The target is ribosome-binding factor A from Chloroflexota: MNRRLDRINFTIRKILGEIISTDLSDPRLSSVISVTEVSTSPDLANASVYISVFLNEQTSDDVLKALSAASGKMQKLLSGRVRIRRIPKLTFFIDSHIDDGLRMDTLISDAIASDNK

The starting binder is an antibody Fv: VH: DVQLQESGPSLVKPSQTLSLTCSVTGDSIISNAWSWIRKFPGNRLEYMGYVGSKGKKKYNPSLKSRISITRDTSKNQYYLDLNSVTTEDTATYYCANFFFYYWGQGTLVTVSA VL: DIVLTQSPATLSVTPGNSVSLSCRASQSKSPPEHWYQQKSHESPRLLIKARKIRASGIPSRFSGSGSGTDFTLSINSVETEDFGMYFCQQQGRNFVTFGGGTKLEIK

A model of the two together, with the target as the first chain:
């Protein structure tokens, strides 16, 4: 909420984007992924990380599972690249503005398929 | 915070290669995927392709082997090369990130003898 | 592989009236549709993402709707600043596609 926290969020967003693109090899992360927003708690204990994903090969669940599995590694890499007194624990979310429309279409399609049985 | 700026020649002769640069500030070129789009004189937009993380690239099939999109992480820039241009390639060229939250201002390239 | 067909190609409207712009996708299992506005001598800007979500800073007079292959951008009480080009856009399996555009002009 303050200028310092905004700067921290901007820096973490940029560096996590770099880490995801260069330091993670999980095949579930082969899609185009961008970190769109970071929201860090004022005590720097936790950060919510919002991502945009091109979901033509993997599901959003696959991507989130891969990121969650790598969160400790990303936190460690982050500690080597930022100068803040506490490195937050990372929690990942799909940016709801991009994913909601795709999810709704999937739910409708699944319901139609179930009815046809 | 994130800004994109196209640069390159405004006039290219037919059969030559059109080469453009996008300079990115406020974000690292590595942390995103980056696109080229063009707008023809009739106001039609055409997505040309992208370059992204881990070297992944995809191009519009209509441009096939004529197009190349590359990046230089040390300069924080990415590039468009379009070979064997004709007058039909006259357009305003835009750089943008893959999800289209950020666009450059566009640069008009005229292909003329 | 996905074709987006926008209609009408040109829409003339008196400021204060409401309009709807149509976008039709060639395939029903298409990814979410987005809408962009481009005024003269400006870059495109995102209006609506994922069919119905207004982008940050977009006035409430803009709204999006639709399902399946048919999508609509609605503008309630058109203002003079709204004239320009409107594009729909989708990300297909291997490809990003824009519609042909609708020109919104003063009547």
């Amino acid at each position: 909420m303050n200028r310092r926290l905004d700067r921290i969020n901007f820096t973490i967003r940029k560096i996590l984007g770099e880490i995801i693109s260069t330091d993670l090899s999980d095949p579930r992360l082969s899609s185009v992924i961008s970190v769109t927003e970071v929201s860090t708690s004022p005590d720097l204990a936790n950060a919510s990380v919002y991502i945009s994903v091109f979901l033509n090969e993997q599901t959003s669940d696959d991507v989130l599972k891969a990121l969650s599995a790598a969160s400790g590694k990303m936190q460690k890499l982050l500690s080597g690249r930022v100068r803040i007194r506490r490195i937050p624990k990372l929690t990942f979310f799909i940016d709801s503005h991009i994913d909601d429309g795709l999810r709704m279409d999937t739910l409708i399609s699944d319901a139609i398929a179930s009815d046809n049985k | 915070d994130v800004q994109l700026q196209e640069s390159g020649p405004s006039l290219v002769k037919p059969s030559q290669t059109l080469s453009l640069t996008c300079s990115v500030t406020g974000d690292s070129i590595i942390s995103n995927a980056w696109s080229w789009i063009r707008k023809f004189p009739g106001n039609r937009l055409e997505y040309m392709g992208y370059v992204g993380s881990k070297g992944k690239k995809k191009y519009n099939p209509s441009l096939k082997s004529r197009i190349s999109i590359t990046r230089d992480t040390s300069k924080n820039q990415y590039y468009l090369d379009l070979n064997s241009v004709t007058t039909e390639d006259t357009a305003t060229y835009y750089c943008a990130n893959f999800f289209f939250y950020y666009w450059g201002q566009g640069t008009l390239v005229t292909v003329s003898a | 592989d996905i074709v987006l067909t926008q209609s009408p190609a040109t829409l003339s409207v008196t400021p204060g009236n409401s309009v709807s712009l149509s976008c039709r996708a060639s395939q029903s299992k298409s990814p979410p549709e987005h809408w962009y506005q481009q005024k003269s001598h400006e870059s495109p800007r995102l209006l609506i993402k994922a069919r119905k979500i207004r982008a940050s800073g977009i006035p409430s007079r803009f709204s999006g709707s639709g399902s399946g292959t048919d999508f609509t951008l609605s503008i309630n009480s058109v203002e003079t600043e709204d004239f320009g080009m409107y594009f729909c856009q989708q990300q297909g399996r291997n490809f990003v596609t824009f519609g042909g555009g609708t020109k919104l002009e003063i009547k």

The site spans a helical stretch from Phe10 to Thr22, strands carrying Val32, Ser34 and Phe54, and nearby loops. Initially, heavy CDR-H1 lies along the helical stretch, CDR-H3 covers the strands, and the light chain reaches toward Ile98 and Asp105. Numbering is sequential along each chain; binder residues are called heavy or light, and all others are the target's. Every structure and outcome here is a computed prediction, untested by experiment.

Where does heavy F100G with light Q91M stand against the starting design? Ahead in predicted binding, so it becomes the current lead. Heavy position 100 has no stable contact either way. In CDR-L3, light Gln91 only grazed Phe54, whereas the greasier methionine settles against Ile98. The pose shifts, and heavy Lys54 gains backbone hydrogen bonds to Ile20 and Ser21. Either mutation could be responsible.

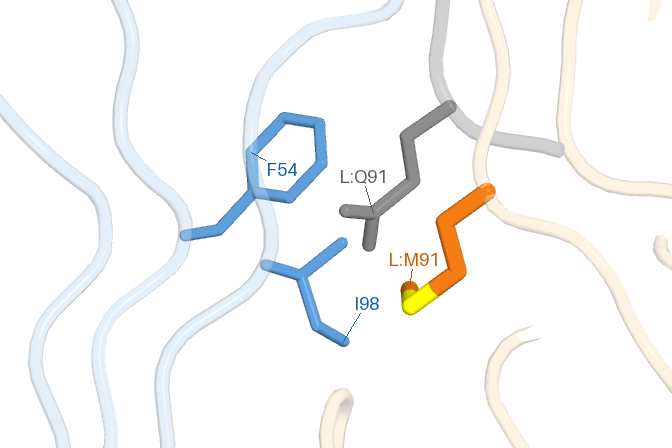
Light Q91M near Phe54 and Ile98, with the old side chain gray, the new one orange and target residues blue. Throughout, dashed lines are the polar contacts of just the one model drawn; the text goes by what most predictions agree on, which may be fewer bonds.

Would you keep heavy S31N or drop it? Drop it; predicted binding suffers badly. Heavy Ser31 nestles against Gly17 and Glu18, and with asparagine no reliable pose emerges. A glycine lets a partner come very close to the helix, probably leaving little room for a larger side chain.

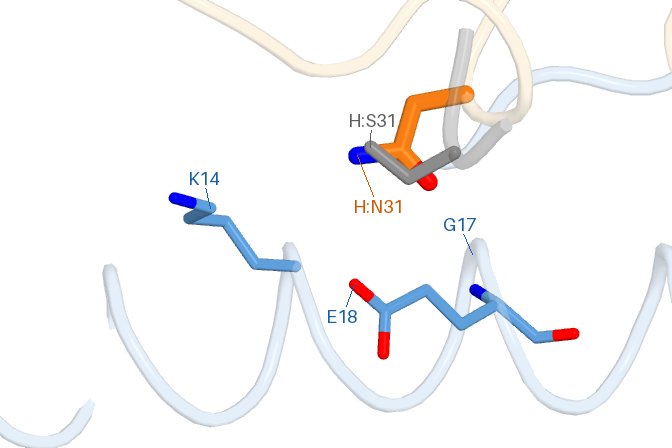
Heavy S31N beside Lys14, Gly17 and Glu18.

Does heavy F99E strengthen, weaken or preserve binding? It weakens it greatly, by this estimate. The ring of heavy Phe99 covers Val32, Ser34, Ser52, Val53 and Phe54, while the glutamate variant cannot be placed with confidence. Putting a charge on this partly hydrophobic sheet is probably costly.

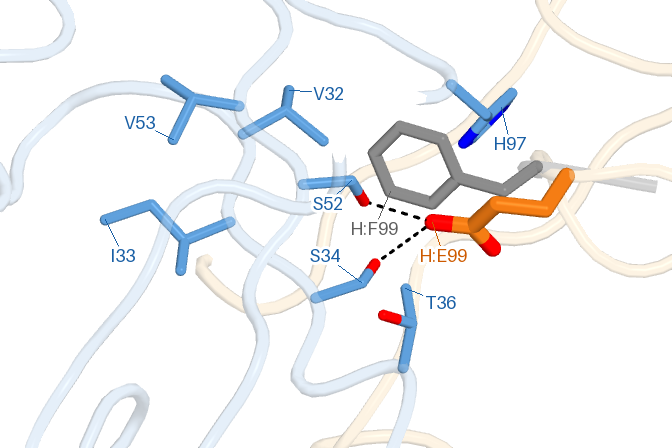
Heavy F99E near Val32, Ser34, Ser52 and Val53.

How does heavy S28K/S31T/F98Q/F99L compare with the current lead? It is predicted to fall far behind, with no dependable pose. This step alters two helix contacts, including the hydrogen bond from heavy Ser28 to Glu18, and removes both rings lying on Val32 and Phe54. We cannot assign the loss to any one mutation.

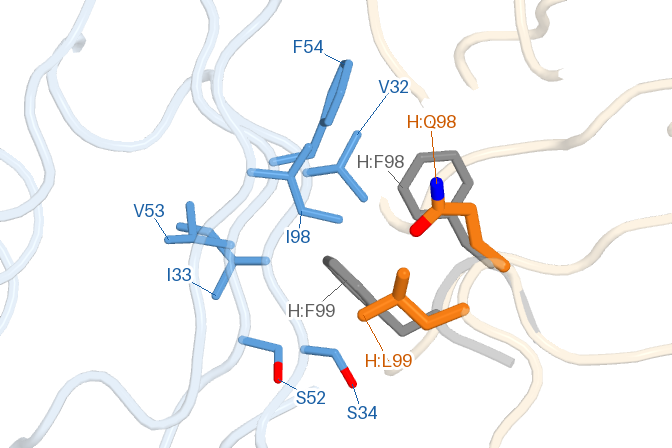
Heavy F98Q/F99L, overlaid on the earlier pose, near Val32, Ser52 and Phe54.

Is heavy D27S worth keeping? No; expected binding drops sharply. Heavy Asp27 forms a salt bridge with Arg13, which a short, neutral serine cannot reproduce. The variant has no convincing pose, suggesting that this charge pair anchors CDR-H1.

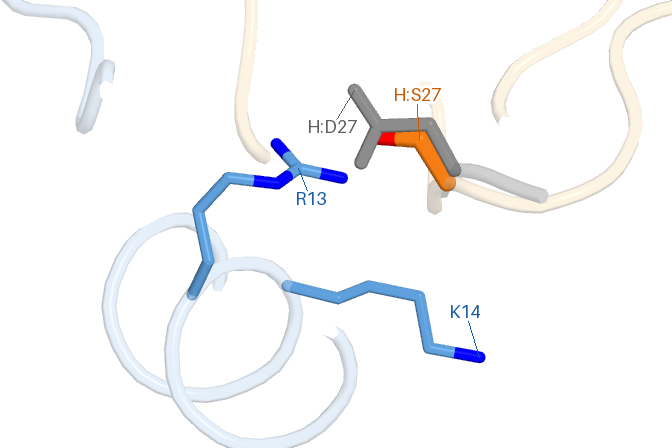
Heavy D27S, overlaid on the earlier pose, beside Arg13 and Lys14.

What would you expect from heavy K54E/Y101F with light E33P/G92Y? Weaker binding, by this estimate, in a different pose. Heavy Lys54 donated hydrogen bonds to the backbone of Ile20 and Ser21; glutamate cannot, and finds no lasting contact. Heavy Tyr101 touched Thr36 and hydrogen-bonded to Ser52, but the phenylalanine ends up by Thr22, Asp23 and Ser25. Light Pro33 loses the glutamate's contact with Ile98, and light Tyr92 merely brushes Glu57.

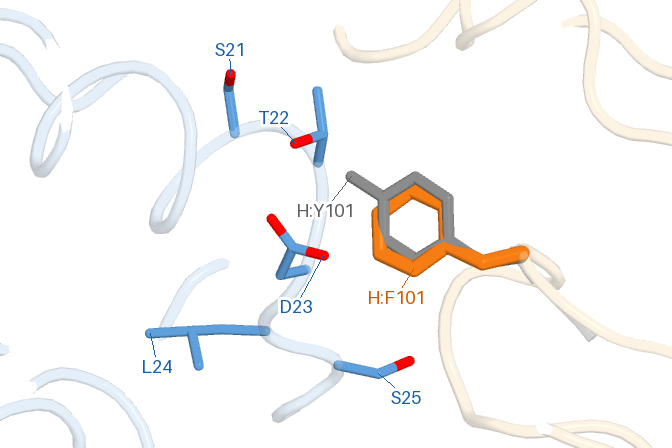
Heavy Y101F near Thr22, Asp23 and Ser25, with the old binder overlaid on the new pose.

Where would you place heavy Y101F with light K49E? Far behind the current lead in the prediction, and without a trustworthy pose. The first mutation removes the hydroxyl that bonds to Ser52. The second turns a framework salt bridge with Asp95 into a likely repulsion. Either could hurt, and this step does not separate them.

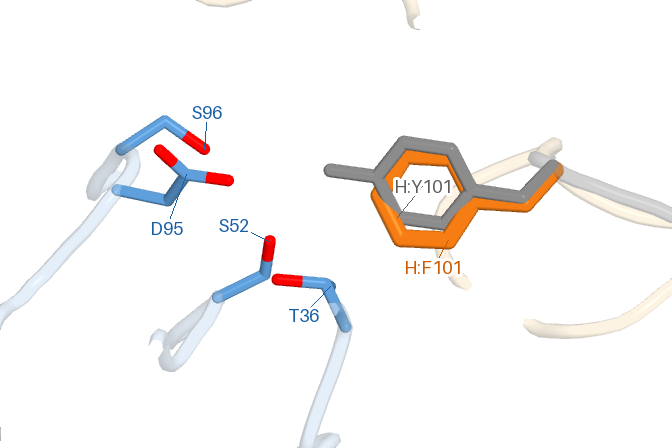
Heavy Y101F near Thr36, Ser52 and Asp95.

Keep or drop light S28L/M91R? Either way; predicted binding hardly moves, so the current lead stays. Light position 28 only skims the target before and after, while light position 91 trades Ile98 for Phe54. Light Lys29 and light Arg93 lose salt bridges to Asp105, but new packing appears elsewhere, perhaps compensating.

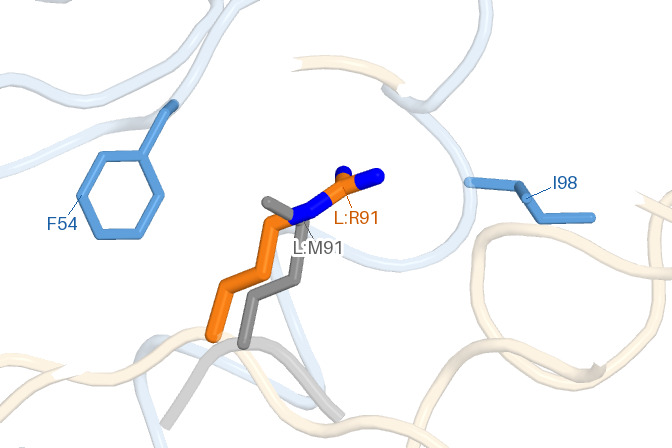
Light M91R near Phe54 and Ile98.

What is your estimate for heavy I30L? It strengthens predicted binding and becomes the current lead. The backbone hydrogen bond to Ser21 survives, and the side chain moves from Glu18 to Thr22. Leucine branches farther from the backbone than isoleucine, a shape that may fit the end of this helix better.

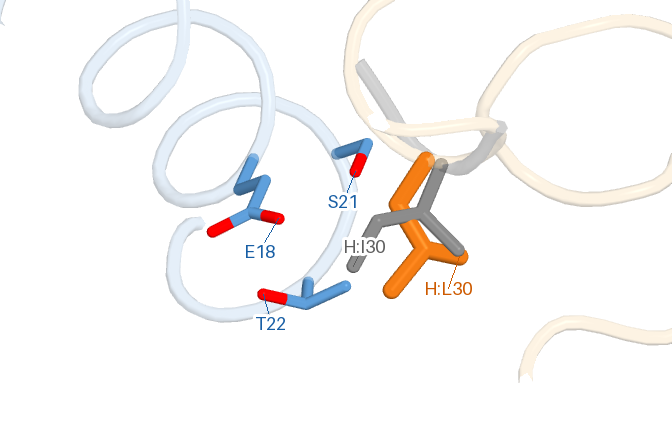
Heavy I30L beside Glu18, Ser21 and Thr22.

Where does heavy K54S/F99N/Y101Q with light R93D stand? Behind the current lead, as modelled. Serine gives up the backbone hydrogen bonds of heavy Lys54 to Ile20, Ser21 and Leu24. Heavy Asn99 and heavy Gln101 scarcely reach Thr36, where two rings had covered the sheet. Light position 93 is marginal in both forms. The pose shifts, and new CDR-H1 contacts apparently fail to make up the difference.

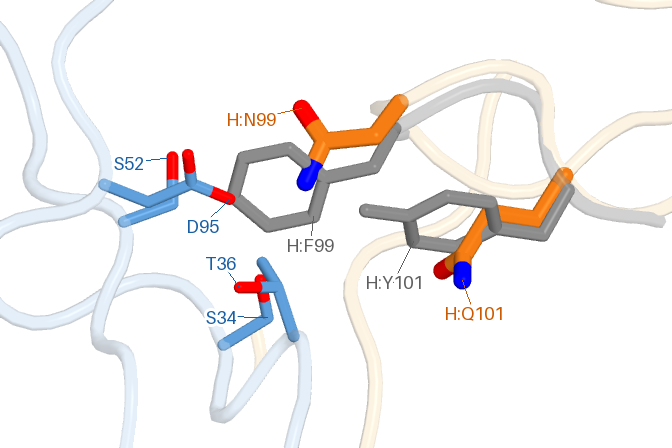
Heavy F99N/Y101Q near Ser34, Thr36 and Ser52, with the old binder overlaid on the new pose.

Would you hold on to heavy S31W? Drop it; computed binding is much poorer, and no clear pose remains. Tryptophan offers far more surface than serine, but the spot against Gly17 and Glu18 seems unable to accommodate it. As with asparagine, crowding is the likely cause.

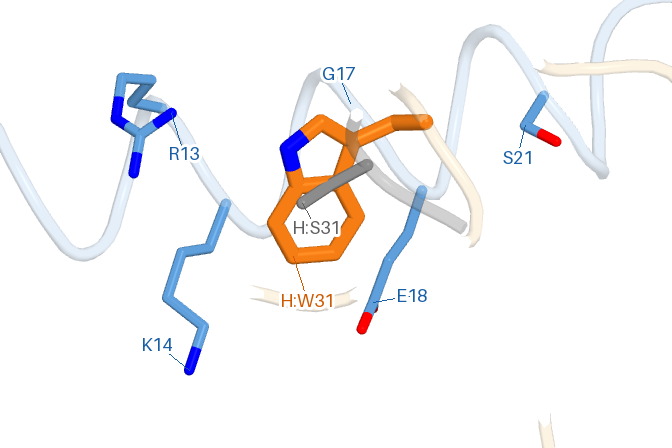
Heavy S31W beside Lys14, Gly17, Glu18 and Ser21.

Does heavy F99Q help, hurt or change nothing? It hurts greatly, by this estimate. The ring's broad contact from Val32 to Phe54 gives way to an uncertain pose. Glutamine is neutral, so charge alone probably does not explain the glutamate result; losing the flat, nonpolar surface fits both.

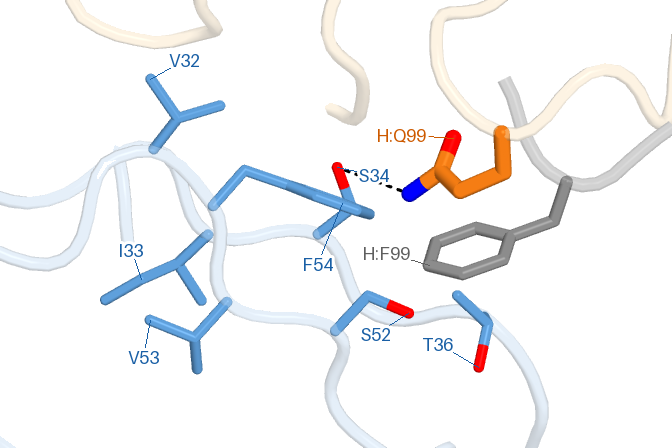
Heavy F99Q near Val32, Ser34, Ser52 and Phe54.

How does heavy F99N alone compare with the current lead? Far behind in predicted binding. In a shifted pose, asparagine touches Thr36 and hydrogen-bonds to Ser52, while heavy Tyr101 loses its own bond to that serine. One polar contact seems a poor exchange for an aromatic face. The contacts do not explain why the earlier combination containing this mutation suffered less.

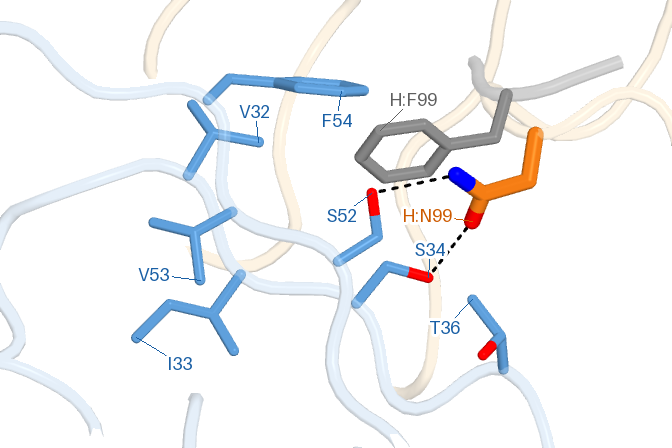
Heavy F99N near Thr36, Ser52 and Phe54.

Would you keep heavy F99W with light K49R? Either way; predicted binding is about the same, and neither mutation is adopted here. Tryptophan covers the same residues as phenylalanine and adds a hydrogen bond to Ser34. Light Arg49 retains the Asp95 salt bridge but not the lysine's contact with Ser96. As the pose shifts, heavy Tyr101 leaves Thr36 and Ser52, which may cancel any gain.

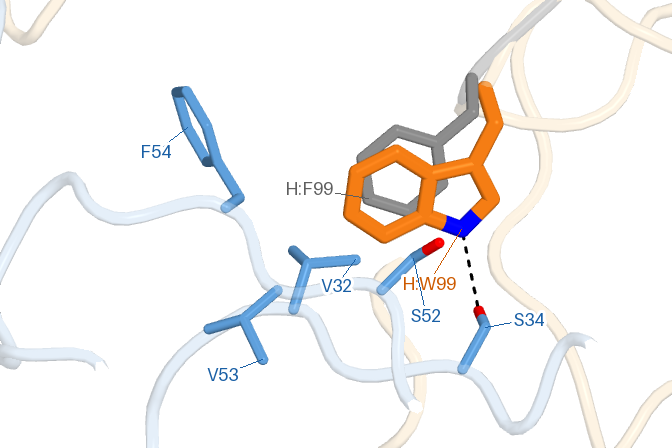
Heavy F99W near Val32, Ser34 and Phe54, with the old binder overlaid on the new pose.

What do you estimate for heavy Y50L/F99W? Binding is predicted to weaken. In CDR-H2, heavy Leu50 rests on Val32, which the tyrosine only grazed. Heavy Trp99 bonds to Ser34 again, now covering Thr36 instead of Val32. The shifted pose costs heavy Tyr101 its Ser52 bond and light Met91 its Ile98 contact, possibly outweighing the additions.

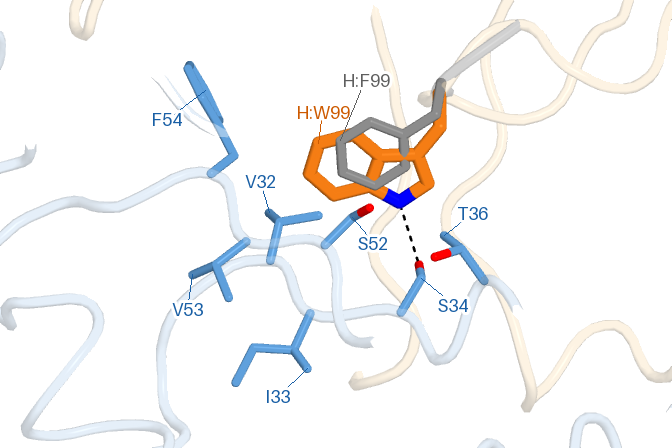
Heavy F99W near Val32, Ser34, Thr36 and Phe54.

Where does heavy N32D/F98L/F99W with light A50H stand? Ahead in predicted binding, and all four mutations enter the current lead. Heavy Asp32 keeps the asparagine's hydrogen bond to Ser34, and heavy Trp99 supplies another. Heavy Leu98 holds Phe54 but releases Val32, while light His50 leans on Ser96, which alanine hardly reached. The pose shifts, letting heavy Ser53 bond to the Ile33 backbone. A smaller neighbor may help the tryptophan settle, though no variant isolates that effect.

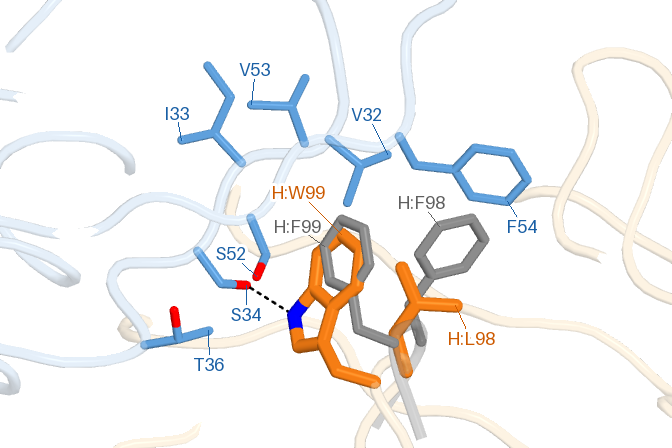
Heavy F98L/F99W near Val32, Ser34, Ser52 and Phe54.

Would you keep heavy Y50L with light K49R? Keep it; predicted binding improves, making this the current lead. Heavy Tyr50 had come to lie on Val32 and Phe54, and leucine retains only Phe54. Light Lys49 had lost stable contact, whereas arginine, with its broad charged group, bridges both Glu37 and Asp95. Heavy Lys54 also gains Leu29, and heavy Lys56 pairs with Glu57. Both mutations appeared earlier in variants that brought no gain, so their value probably depends on the surrounding residues.

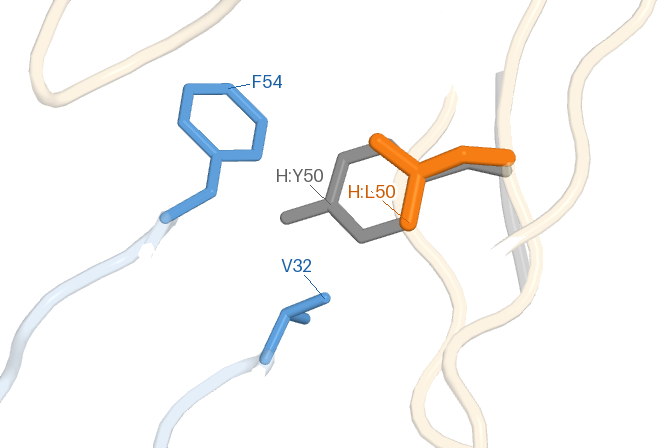
Heavy Y50L beside Val32 and Phe54.

That design is the best overall, with a confidently modelled interface and far better predicted binding than the start. It carries heavy I30L/N32D/Y50L/F98L/F99W/F100G and light K49R/A50H/Q91M.

Its sequence is: VH: DVQLQESGPSLVKPSQTLSLTCSVTGDSILSDAWSWIRKFPGNRLEYMGLVGSKGKKKYNPSLKSRISITRDTSKNQYYLDLNSVTTEDTATYYCANLWGYYWGQGTLVTVSA VL: DIVLTQSPATLSVTPGNSVSLSCRASQSKSPPEHWYQQKSHESPRLLIRHRKIRASGIPSRFSGSGSGTDFTLSINSVETEDFGMYFCQQMGRNFVTFGGGTKLEIK

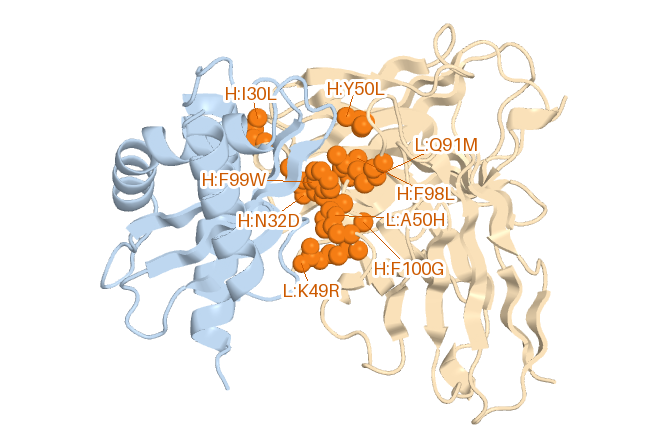
The final complex, with the target pale blue, the binder pale orange and side chains that differ from the start as orange spheres.

So what does this target want? Along the helix, the predictions favor an acidic heavy Asp27 opposite Arg13, a small heavy Ser31 against Gly17, and heavy Leu30 by Thr22. On the sheet, they favor a large aromatic at heavy position 99, with heavy Trp99 and heavy Asp32 both hydrogen-bonding to Ser34. Nonpolar heavy Leu50, heavy Leu98 and light Met91 gather around Phe54.

At the edges, the favored designs keep heavy Lys54 to donate hydrogen bonds to the target backbone, heavy Tyr101 against Thr36, and a positive light residue 49 near Glu37 and Asp95, although these were only tested in combinations. The clearest things to avoid, by these predictions, are enlarging heavy position 31, removing the charge at heavy position 27, and replacing the ring at heavy position 99 with a polar or acidic side chain.